User: The target is a DUF4253 domain-containing protein from Gammaproteobacteria: MNEFDIIKEKKTNGANYDLSSEDIINKLIDWNSKYGVSISHVDHNRFEISFTTLPDNLEALAQDIYSFCPDIIEQGYGCLDEMIEMFEESEQLIPDSIKEQIEGVDLNDDGYGLKVLQNVMSKDKKLVLWWD

The starting binder is a nanobody, numbered sequentially along its chain: EVKLVESGGGLVQPGGSLRLSCAASGSGGVFFLMGWYRQTPGKQRDLVADITFRGRTDYGDSVKGRFTISRDNTKNTVYLQMNSLKPEDTAVYYCYGLPELTQLYWGQGTQVTVSS

Here is the predicted structure of the unmutated complex.
Amino acid sequence: MNEFDIIKEKKTNGANYDLSSEDIINKLIDWNSKYGVSISHVDHNRFEISFTTLPDNLEALAQDIYSFCPDIIEQGYGCLDEMIEMFEESEQLIPDSIKEQIEGVDLNDDGYGLKVLQNVMSKDKKLVLWWD
Amino acid sequence: EVKLVESGGGLVQPGGSLRLSCAASGSGGVFFLMGWYRQTPGKQRDLVADITFRGRTDYGDSVKGRFTISRDNTKNTVYLQMNSLKPEDTAVYYCYGLPELTQLYWGQGTQVTVSS
Repeated sequence: MNEFDIIKEKKTNGANYDLSSEDIINKLIDWNSKYGVSISHVDHNRFEISFTTLPDNLEALAQDIYSFCPDIIEQGYGCLDEMIEMFEESEQLIPDSIKEQIEGVDLNDDGYGLKVLQNVMSKDKKLVLWWD
Repeated sequence: EVKLVESGGGLVQPGGSLRLSCAASGSGGVFFLMGWYRQTPGKQRDLVADITFRGRTDYGDSVKGRFTISRDNTKNTVYLQMNSLKPEDTAVYYCYGLPELTQLYWGQGTQVTVSS
């Protein structure tokens, strides 16, 4: 019995990426041992995760998160250039939250979403992970 | 501060239609994911539908084929078209959104009642 049994009860999975509930539980156990984690708002394809302690250099963890949950980039932070283009084309101001997320990030870099993820995690120890 | 404001709920006869709207405002920027959950008394909230910025959709099994989700990214607004409504669709419908991938935001809910 562990605190991640809720994943099994909800049958949480990332089937679109061949990720089973057991795979998710094993990842959470690993991250819990390294960083301390808790989860909330658990559903069939999503949950909120909170980290207790993170390393100063987030590069490896950001890559690990992307490998585990590709949608955080593919449907998330990797869409920021499209969002900025939408605001510019509609003559709207770019929201401050987007400006903060992309601070110091070269949007022409193919891997820019991982840099944004690192920026966000340097300021906040919470993420919502989901698989669609 | 991010606010989500639902509209479009009400009373409708079985077989009827309703369209829900949820507008997002505040400093939260554009939402990567927006959608709807619903809750009936004594039950857990159930996913109704959600949609990503790029337009990828997910639906709860009980509403597939009857409900359609859409969004207007420039207005930061999500819509739920509910057709062929049944009494079991009676619930409080909650808008939710994910503007920063760090936490979910919830609206206060709008009542939908399907009754003769």

All structures and binding outcomes here are computed predictions, with nothing measured experimentally.

The first substitution is F32N in the binder's CDR1, where Phe32 rests against the target's Gly76, Tyr77, Leu80 and Met83. Should this variant bind worse than its parent, the starting design?

Advisor: Yes, it is predicted to bind worse. Asn32 only grazes the target's Gln75, Gly76 and Met83. A small amide probably cannot cover this largely hydrophobic patch as the ring does.

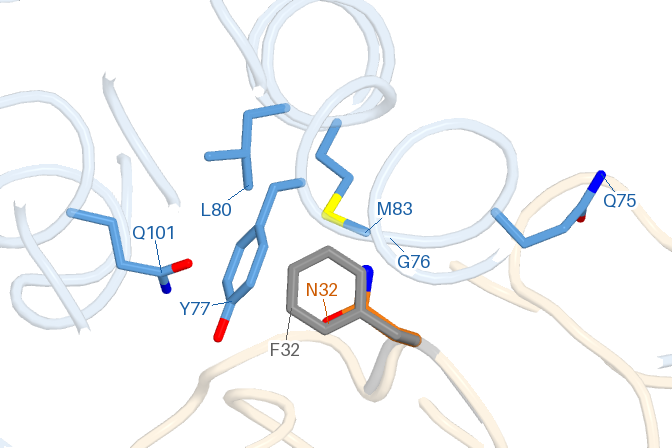
F32N near the target's Gly76, Tyr77, Leu80 and Met83, with the old side chain gray, the new one orange and target residues blue. In every panel, a dashed line is a polar contact in that particular model; a bond that most other predictions lack is treated as absent in the text.

User: Val30, also in CDR1, lies against the target's Met83, Met86 and Phe87. Does binding get better or worse with V30T?

Advisor: Most likely neither, by the predictions. Thr30 keeps the same partners, presumably because it shares valine's branched shape. The parent stays.

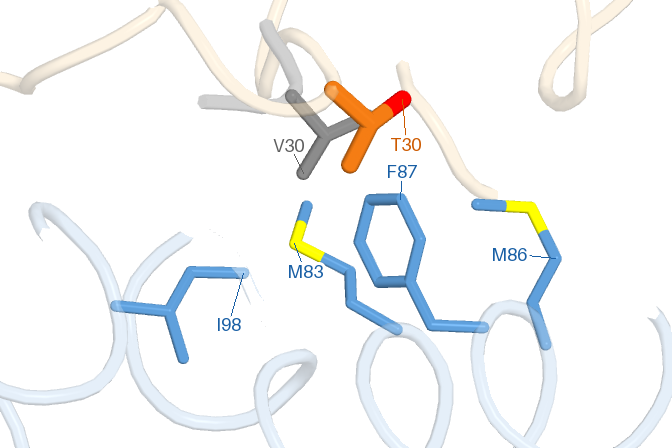
V30T beside the target's Met83, Met86 and Phe87.

User: Next come G28I and R54I together. Gly28 in CDR1 brushes the target's Ser97. Arg54 in CDR2 forms a salt bridge with the target's Glu82, hydrogen-bonds to the Glu74 backbone and leans on Cys79. How does this variant compare?

Advisor: It is expected to bind more weakly. Ile28 skims the target's Pro95, and Ile54 rests on Gln75. Losing arginine's polar bonds is a plausible cause, though neither substitution is isolated.

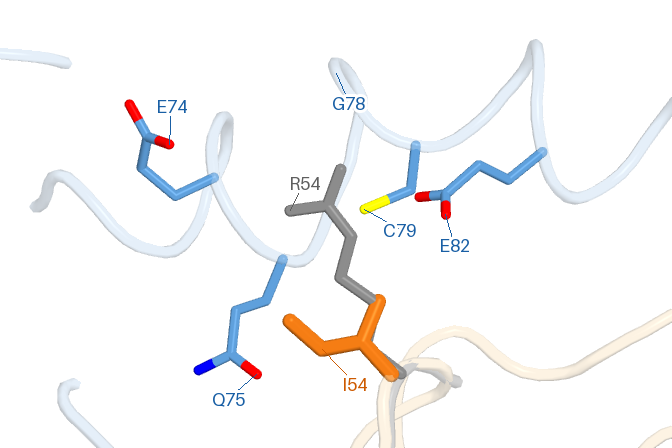
R54I with the target's Glu74, Gln75, Cys79 and Glu82.

User: Asp58 in CDR2 hydrogen-bonds to the target's Asn45 and sits near its Asp132. Up, down or flat for D58N?

Advisor: Up, in the prediction. Asn58 gives up that hydrogen bond and settles against Asp132, which also gains a salt bridge from the binder's Arg56. Removing a negative charge probably relieves repulsion. This variant becomes the parent.

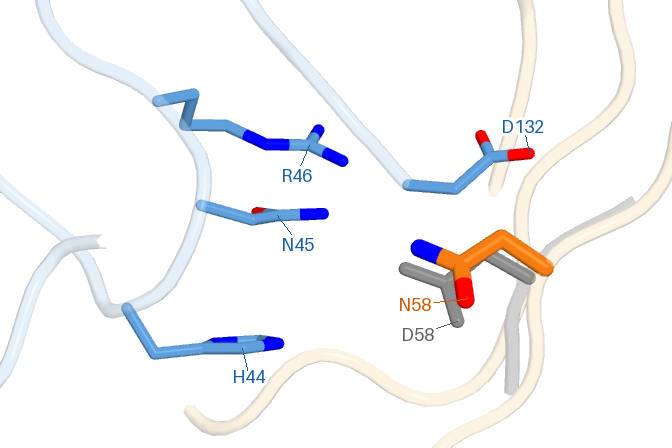
D58N near the target's Asn45 and Asp132.

User: Gly29 in CDR1 grazes the target's Phe87 and Pro95, and Leu104 in CDR3 grazes its Glu48 and Val128. Should G29T with L104E bind worse than the parent?

Advisor: No, predicted binding is about the same. Thr29 stays marginal. Glu104 gains a salt bridge to the target's Arg46 while the binder's Asp50 loses its own, so the two may cancel. Neither substitution is kept.

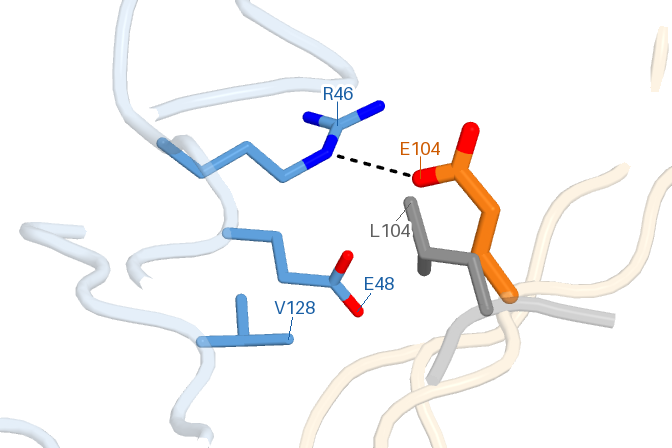
L104E with the target's Arg46, Glu48 and Val128.

User: In CDR3, Tyr96 hydrogen-bonds to the target's Arg46, and the Glu100 backbone to its Tyr77. Is binding better or worse with Y96K plus E100T?

Advisor: Far worse, according to the model. Both bonds disappear, Lys96 brings a positive charge close to Arg46, and Thr100 only brushes the target's Gln101. Repulsion may contribute, but either substitution could be responsible.

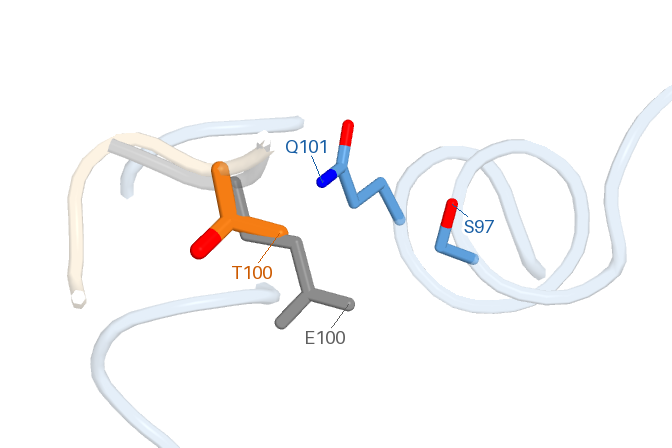
E100T near the target's Ser97 and Gln101.

User: In this parent, Arg54 meets the target's Glu82, Cys79 and the backbone of Glu74 and Gly78. Describe how R54H compares.

Advisor: It is predicted to bind far more weakly. His54 still touches Cys79 and hydrogen-bonds to Glu82, but the salt bridge and backbone bonds vanish. Shorter and mostly neutral, histidine seems to lack the reach and charge this site needs.

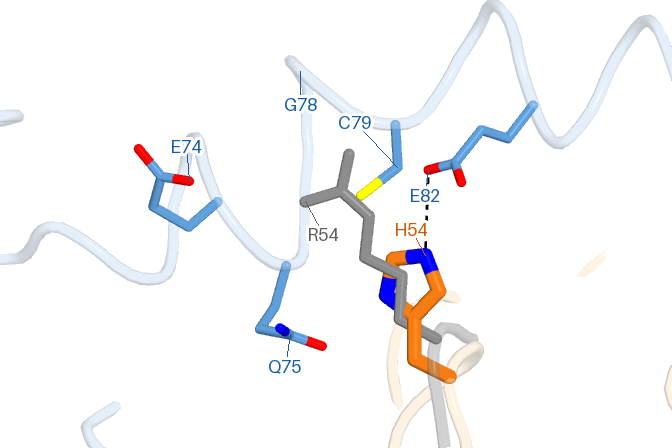
R54H among the target's Glu74, Gly78, Cys79 and Glu82.

User: Gly28 has no consistent target contact in this parent. Up, down or flat for G28T?

Advisor: Flat, as computed. Thr28 only skims the target's Pro95, probably too lightly to matter. The parent is unchanged.

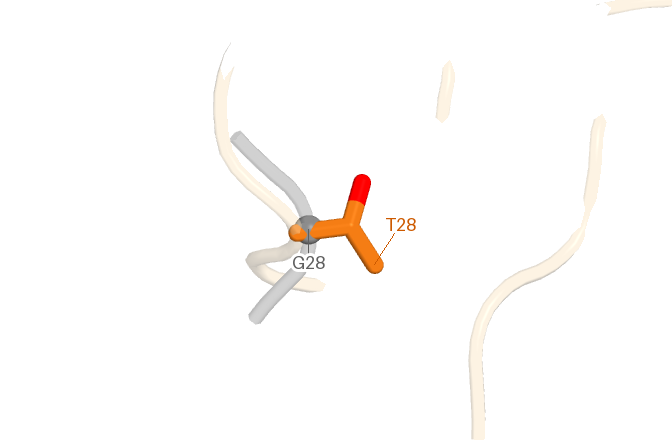
G28T, with no target residue close enough to be drawn.

User: Phe32 covers the target's Gly76, Tyr77, Leu80 and Met83, while Asp50 in CDR2 forms a salt bridge with its Arg46. Should F32M with D50I bind worse?

Advisor: Yes, far worse in the prediction. Met32 keeps its partners except Leu80. Ile50 trades the salt bridge for contact with the target's Asp132, and the binder's Tyr96 also lets go of Arg46. Both the lost ring and a greasy side chain among charges could be costly.

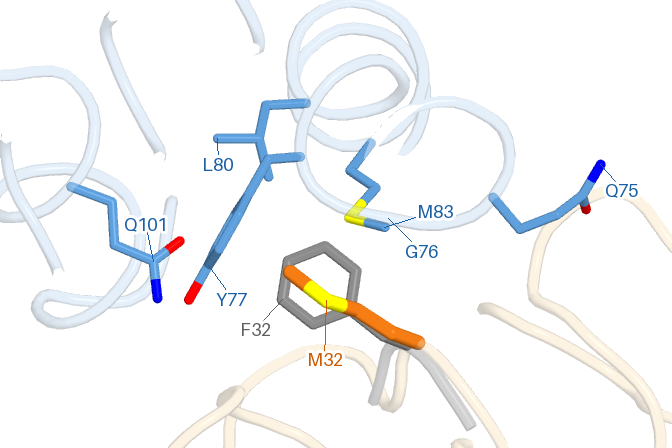
F32M beside the target's Gly76, Tyr77, Leu80 and Met83.

User: Asn58 rests on the target's Asp132. Leu101 in CDR3 nestles among the target's Ile72, Gly76, Tyr77 and Trp130, pairing backbones with Val128. With N58Q plus L101G, does binding improve or weaken?

Advisor: It weakens, the predictions suggest. Gln58 hydrogen-bonds to Asp132, which loses its salt bridge with the binder's Arg56. Gly101 barely reaches the target's Tyr77 and Gln101, and the backbone pairing is gone. Emptying that hydrophobic site is a likely cost, though Gln58 may share the blame.

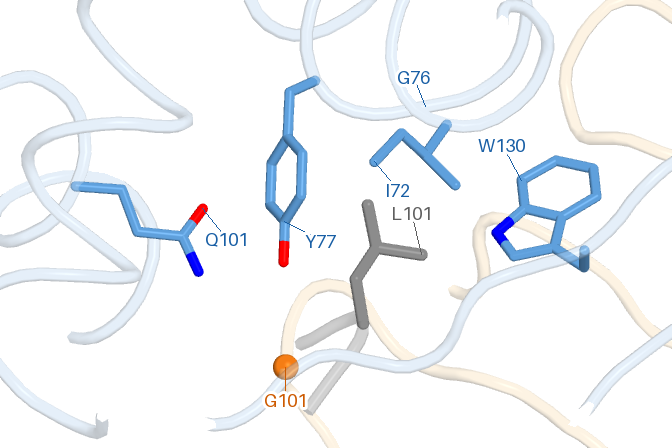
L101G with the target's Ile72, Gly76, Tyr77 and Trp130.

User: Phe53 in CDR2 lies on the target's Glu82, Met83 and Met86, and Pro99 in CDR3 has no lasting target contact. How does F53W with P99L compare?

Advisor: It is expected to bind more tightly. Trp53 keeps the same partners, and Leu99 makes no regular contact. Elsewhere, the binder's Val30 reaches the target's Ile98, while Asp50 loses its bridge to Arg46. The larger ring may cover the helix better, or replacing proline may relax CDR3; the two cannot be separated. Both join D58N in the new parent.

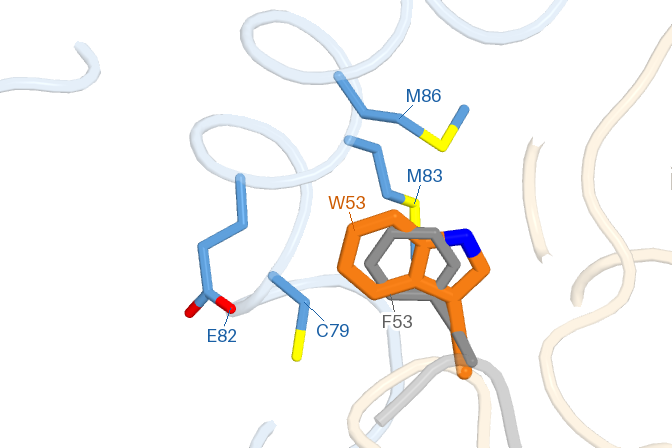
F53W against the target's Glu82, Met83 and Met86.

User: Gly28 now brushes the target's Pro95 and Ser97. Up, down or flat for G28S?

Advisor: Predicted binding is flat. Ser28 lightly touches those residues and Asp96. As with threonine, a small polar group at this edge seems to add little, and it is not kept.

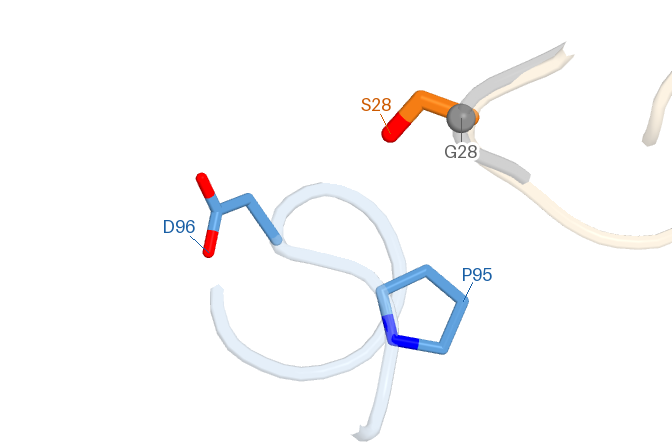
G28S near the target's Pro95 and Asp96.

User: Thr52 in CDR2 sits against the target's Gln75 and hydrogen-bonds to it. Should T52R bind worse than the parent?

Advisor: Yes, it is modelled as far worse. Arg52 leaves Gln75 for the target's Trp130 and a salt bridge with Asp132, and the binder's Arg54 loses its bond to the Glu74 backbone. The long side chain probably disturbs a close fit that the new bridge cannot replace.

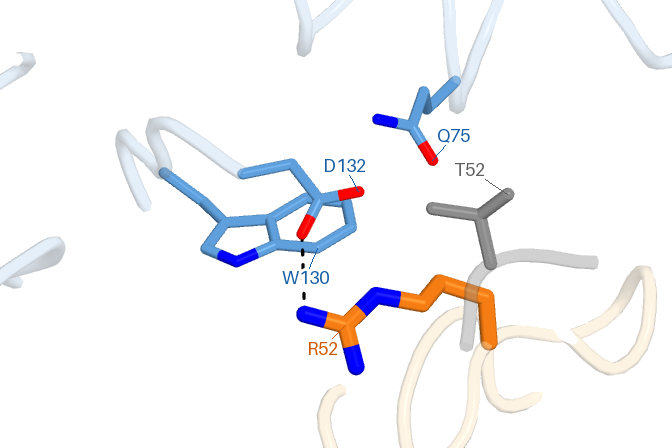
T52R with the target's Gln75, Trp130 and Asp132.

User: Arg54 engages the target's Glu74, Cys79 and Glu82, and Asn58 touches its Asp132. Is binding better or worse with R54Y plus N58Y?

Advisor: Far worse by prediction, and the binder docks differently. Tyr54 lands by the target's Glu48, Asp124 and Lys126 through Val128, while Tyr58 meets the target's Asp96, Ser97 and Glu100. Losing the arginine anchor may explain the move, although the second bulky ring could contribute.

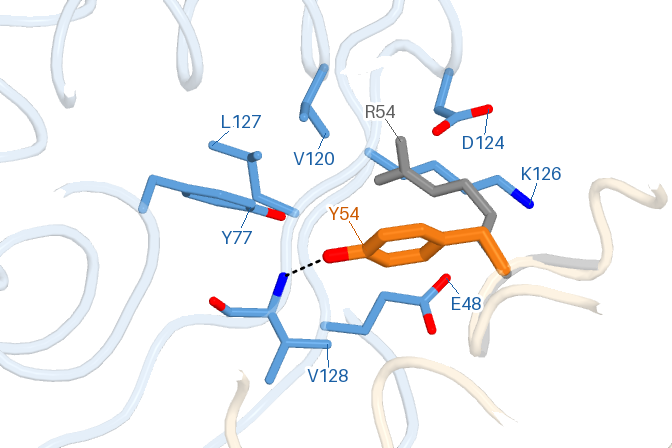
R54Y near the target's Glu48, Lys126, Leu127 and Val128, with the old binder laid onto the new pose.

User: The binder's Glu100 now hydrogen-bonds to the target's Ser97 and Gln101. Describe how E100Q compares.

Advisor: It is predicted to bind far more weakly. The binder's Gln100 still touches Ser97 and bonds to Gln101, and its backbone adds a bond to the target's Tyr77. The negative charge or the Ser97 hydrogen bond may matter, but the contacts do not explain so large a drop.

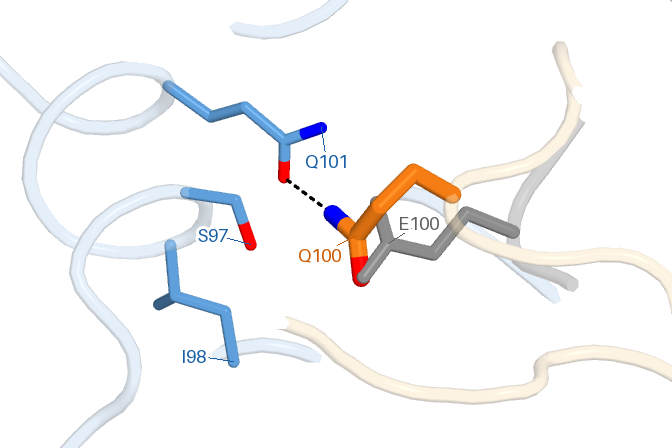
E100Q beside the target's Ser97, Ile98 and Gln101.

User: Val30 contacts the target's Met83, Phe87 and Ile98, and Asn58 its Asp132. Up, down or flat for V30I with N58R?

Advisor: Down, as modelled. Ile30 keeps the same partners and Arg58 forms a salt bridge with Asp132, so these contacts give no clear reason. Extra bulk at either position, or another positive charge near the binder's Arg56, might be unfavorable.

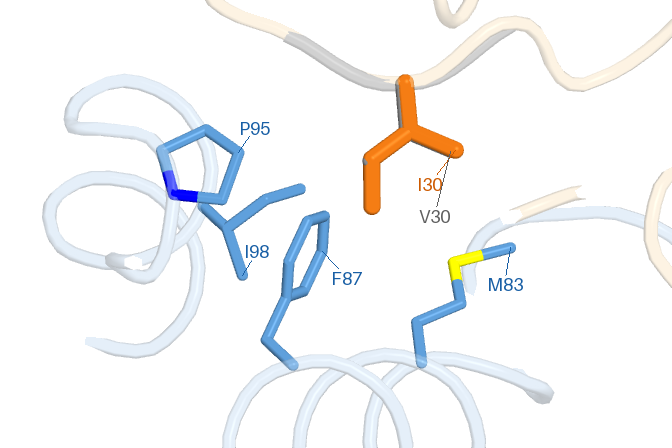
V30I among the target's Met83, Phe87 and Ile98.

User: Leu101 sits among the target's Ile72, Tyr77, Leu127 and Trp130 and pairs backbones with Val128. Should L101E bind worse?

Advisor: Yes, weaker binding is expected. Glu101 keeps the backbone pairing and hydrogen-bonds to Trp130, but no longer packs against that ring or Leu127. Burying a charge in hydrophobic surroundings probably costs more than the new bond returns.

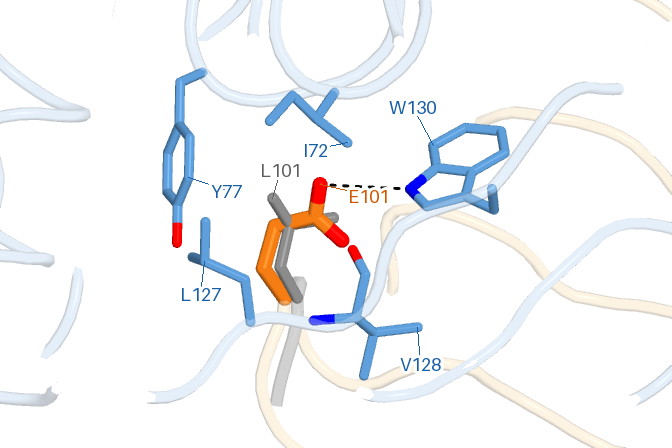
L101E with the target's Ile72, Tyr77, Leu127, Val128 and Trp130.

User: Leu33 in CDR1 lies against the target's Trp130. Does binding get better or worse with L33Q?

Advisor: Worse, going by the predictions. Gln33 still touches Trp130 and adds a hydrogen bond to the target's Asp132. The aromatic ring probably favors a nonpolar neighbor.

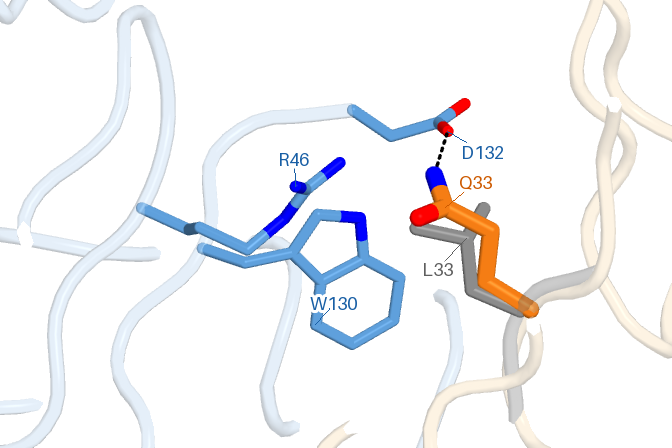
L33Q near the target's Trp130 and Asp132.

User: Which design is best overall?

Advisor: The one carrying F53W, D58N and P99L, which is predicted to bind far better than the start, with a confidently modelled interface: EVKLVESGGGLVQPGGSLRLSCAASGSGGVFFLMGWYRQTPGKQRDLVADITWRGRTNYGDSVKGRFTISRDNTKNTVYLQMNSLKPEDTAVYYCYGLLELTQLYWGQGTQVTVSS

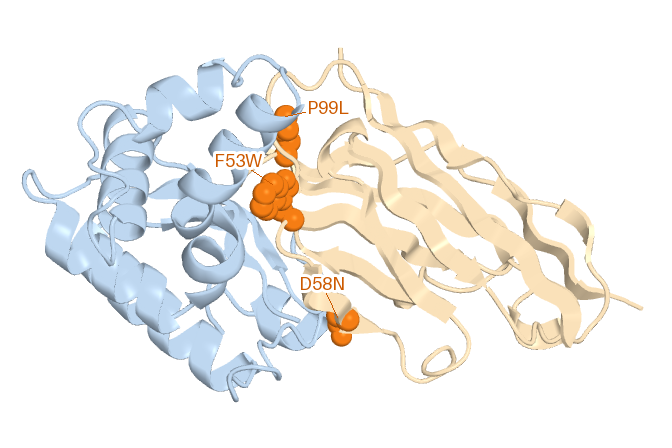
The final complex, with the target pale blue, the binder pale orange and the side chains that differ from the start as orange spheres.

User: What does this target want from a binder?

Advisor: The predictions favor hydrophobic cover on two patches. Over the target's helical surface around Tyr77, Met83, Met86 and Phe87, the binder does well with Phe32, Trp53 (tested only together with Leu99) and a compact branched residue at position 30. Around the target's Trp130, they favor leucine at binder positions 33 and 101. Leu98 also packs there, though it is never varied.

Polar contacts appear to need a precise fit. The favored binder has Arg54 reaching the target's Glu82 and Glu74 backbone, a small Thr52 against Gln75, and Glu100 by the target's Ser97 and Gln101. Neutral Asn58 suits the target's Asp132, which pairs with the binder's Arg56. Binder position 28 tolerates small polar residues without gain.

The predictions argue against polar replacements at binder positions 32, 33 and 101, a negative charge at 58, arginine at 52, and replacing Arg54 or Glu100. A new salt bridge or hydrogen bond is not enough by itself, since several variants gain one and are still predicted to bind worse.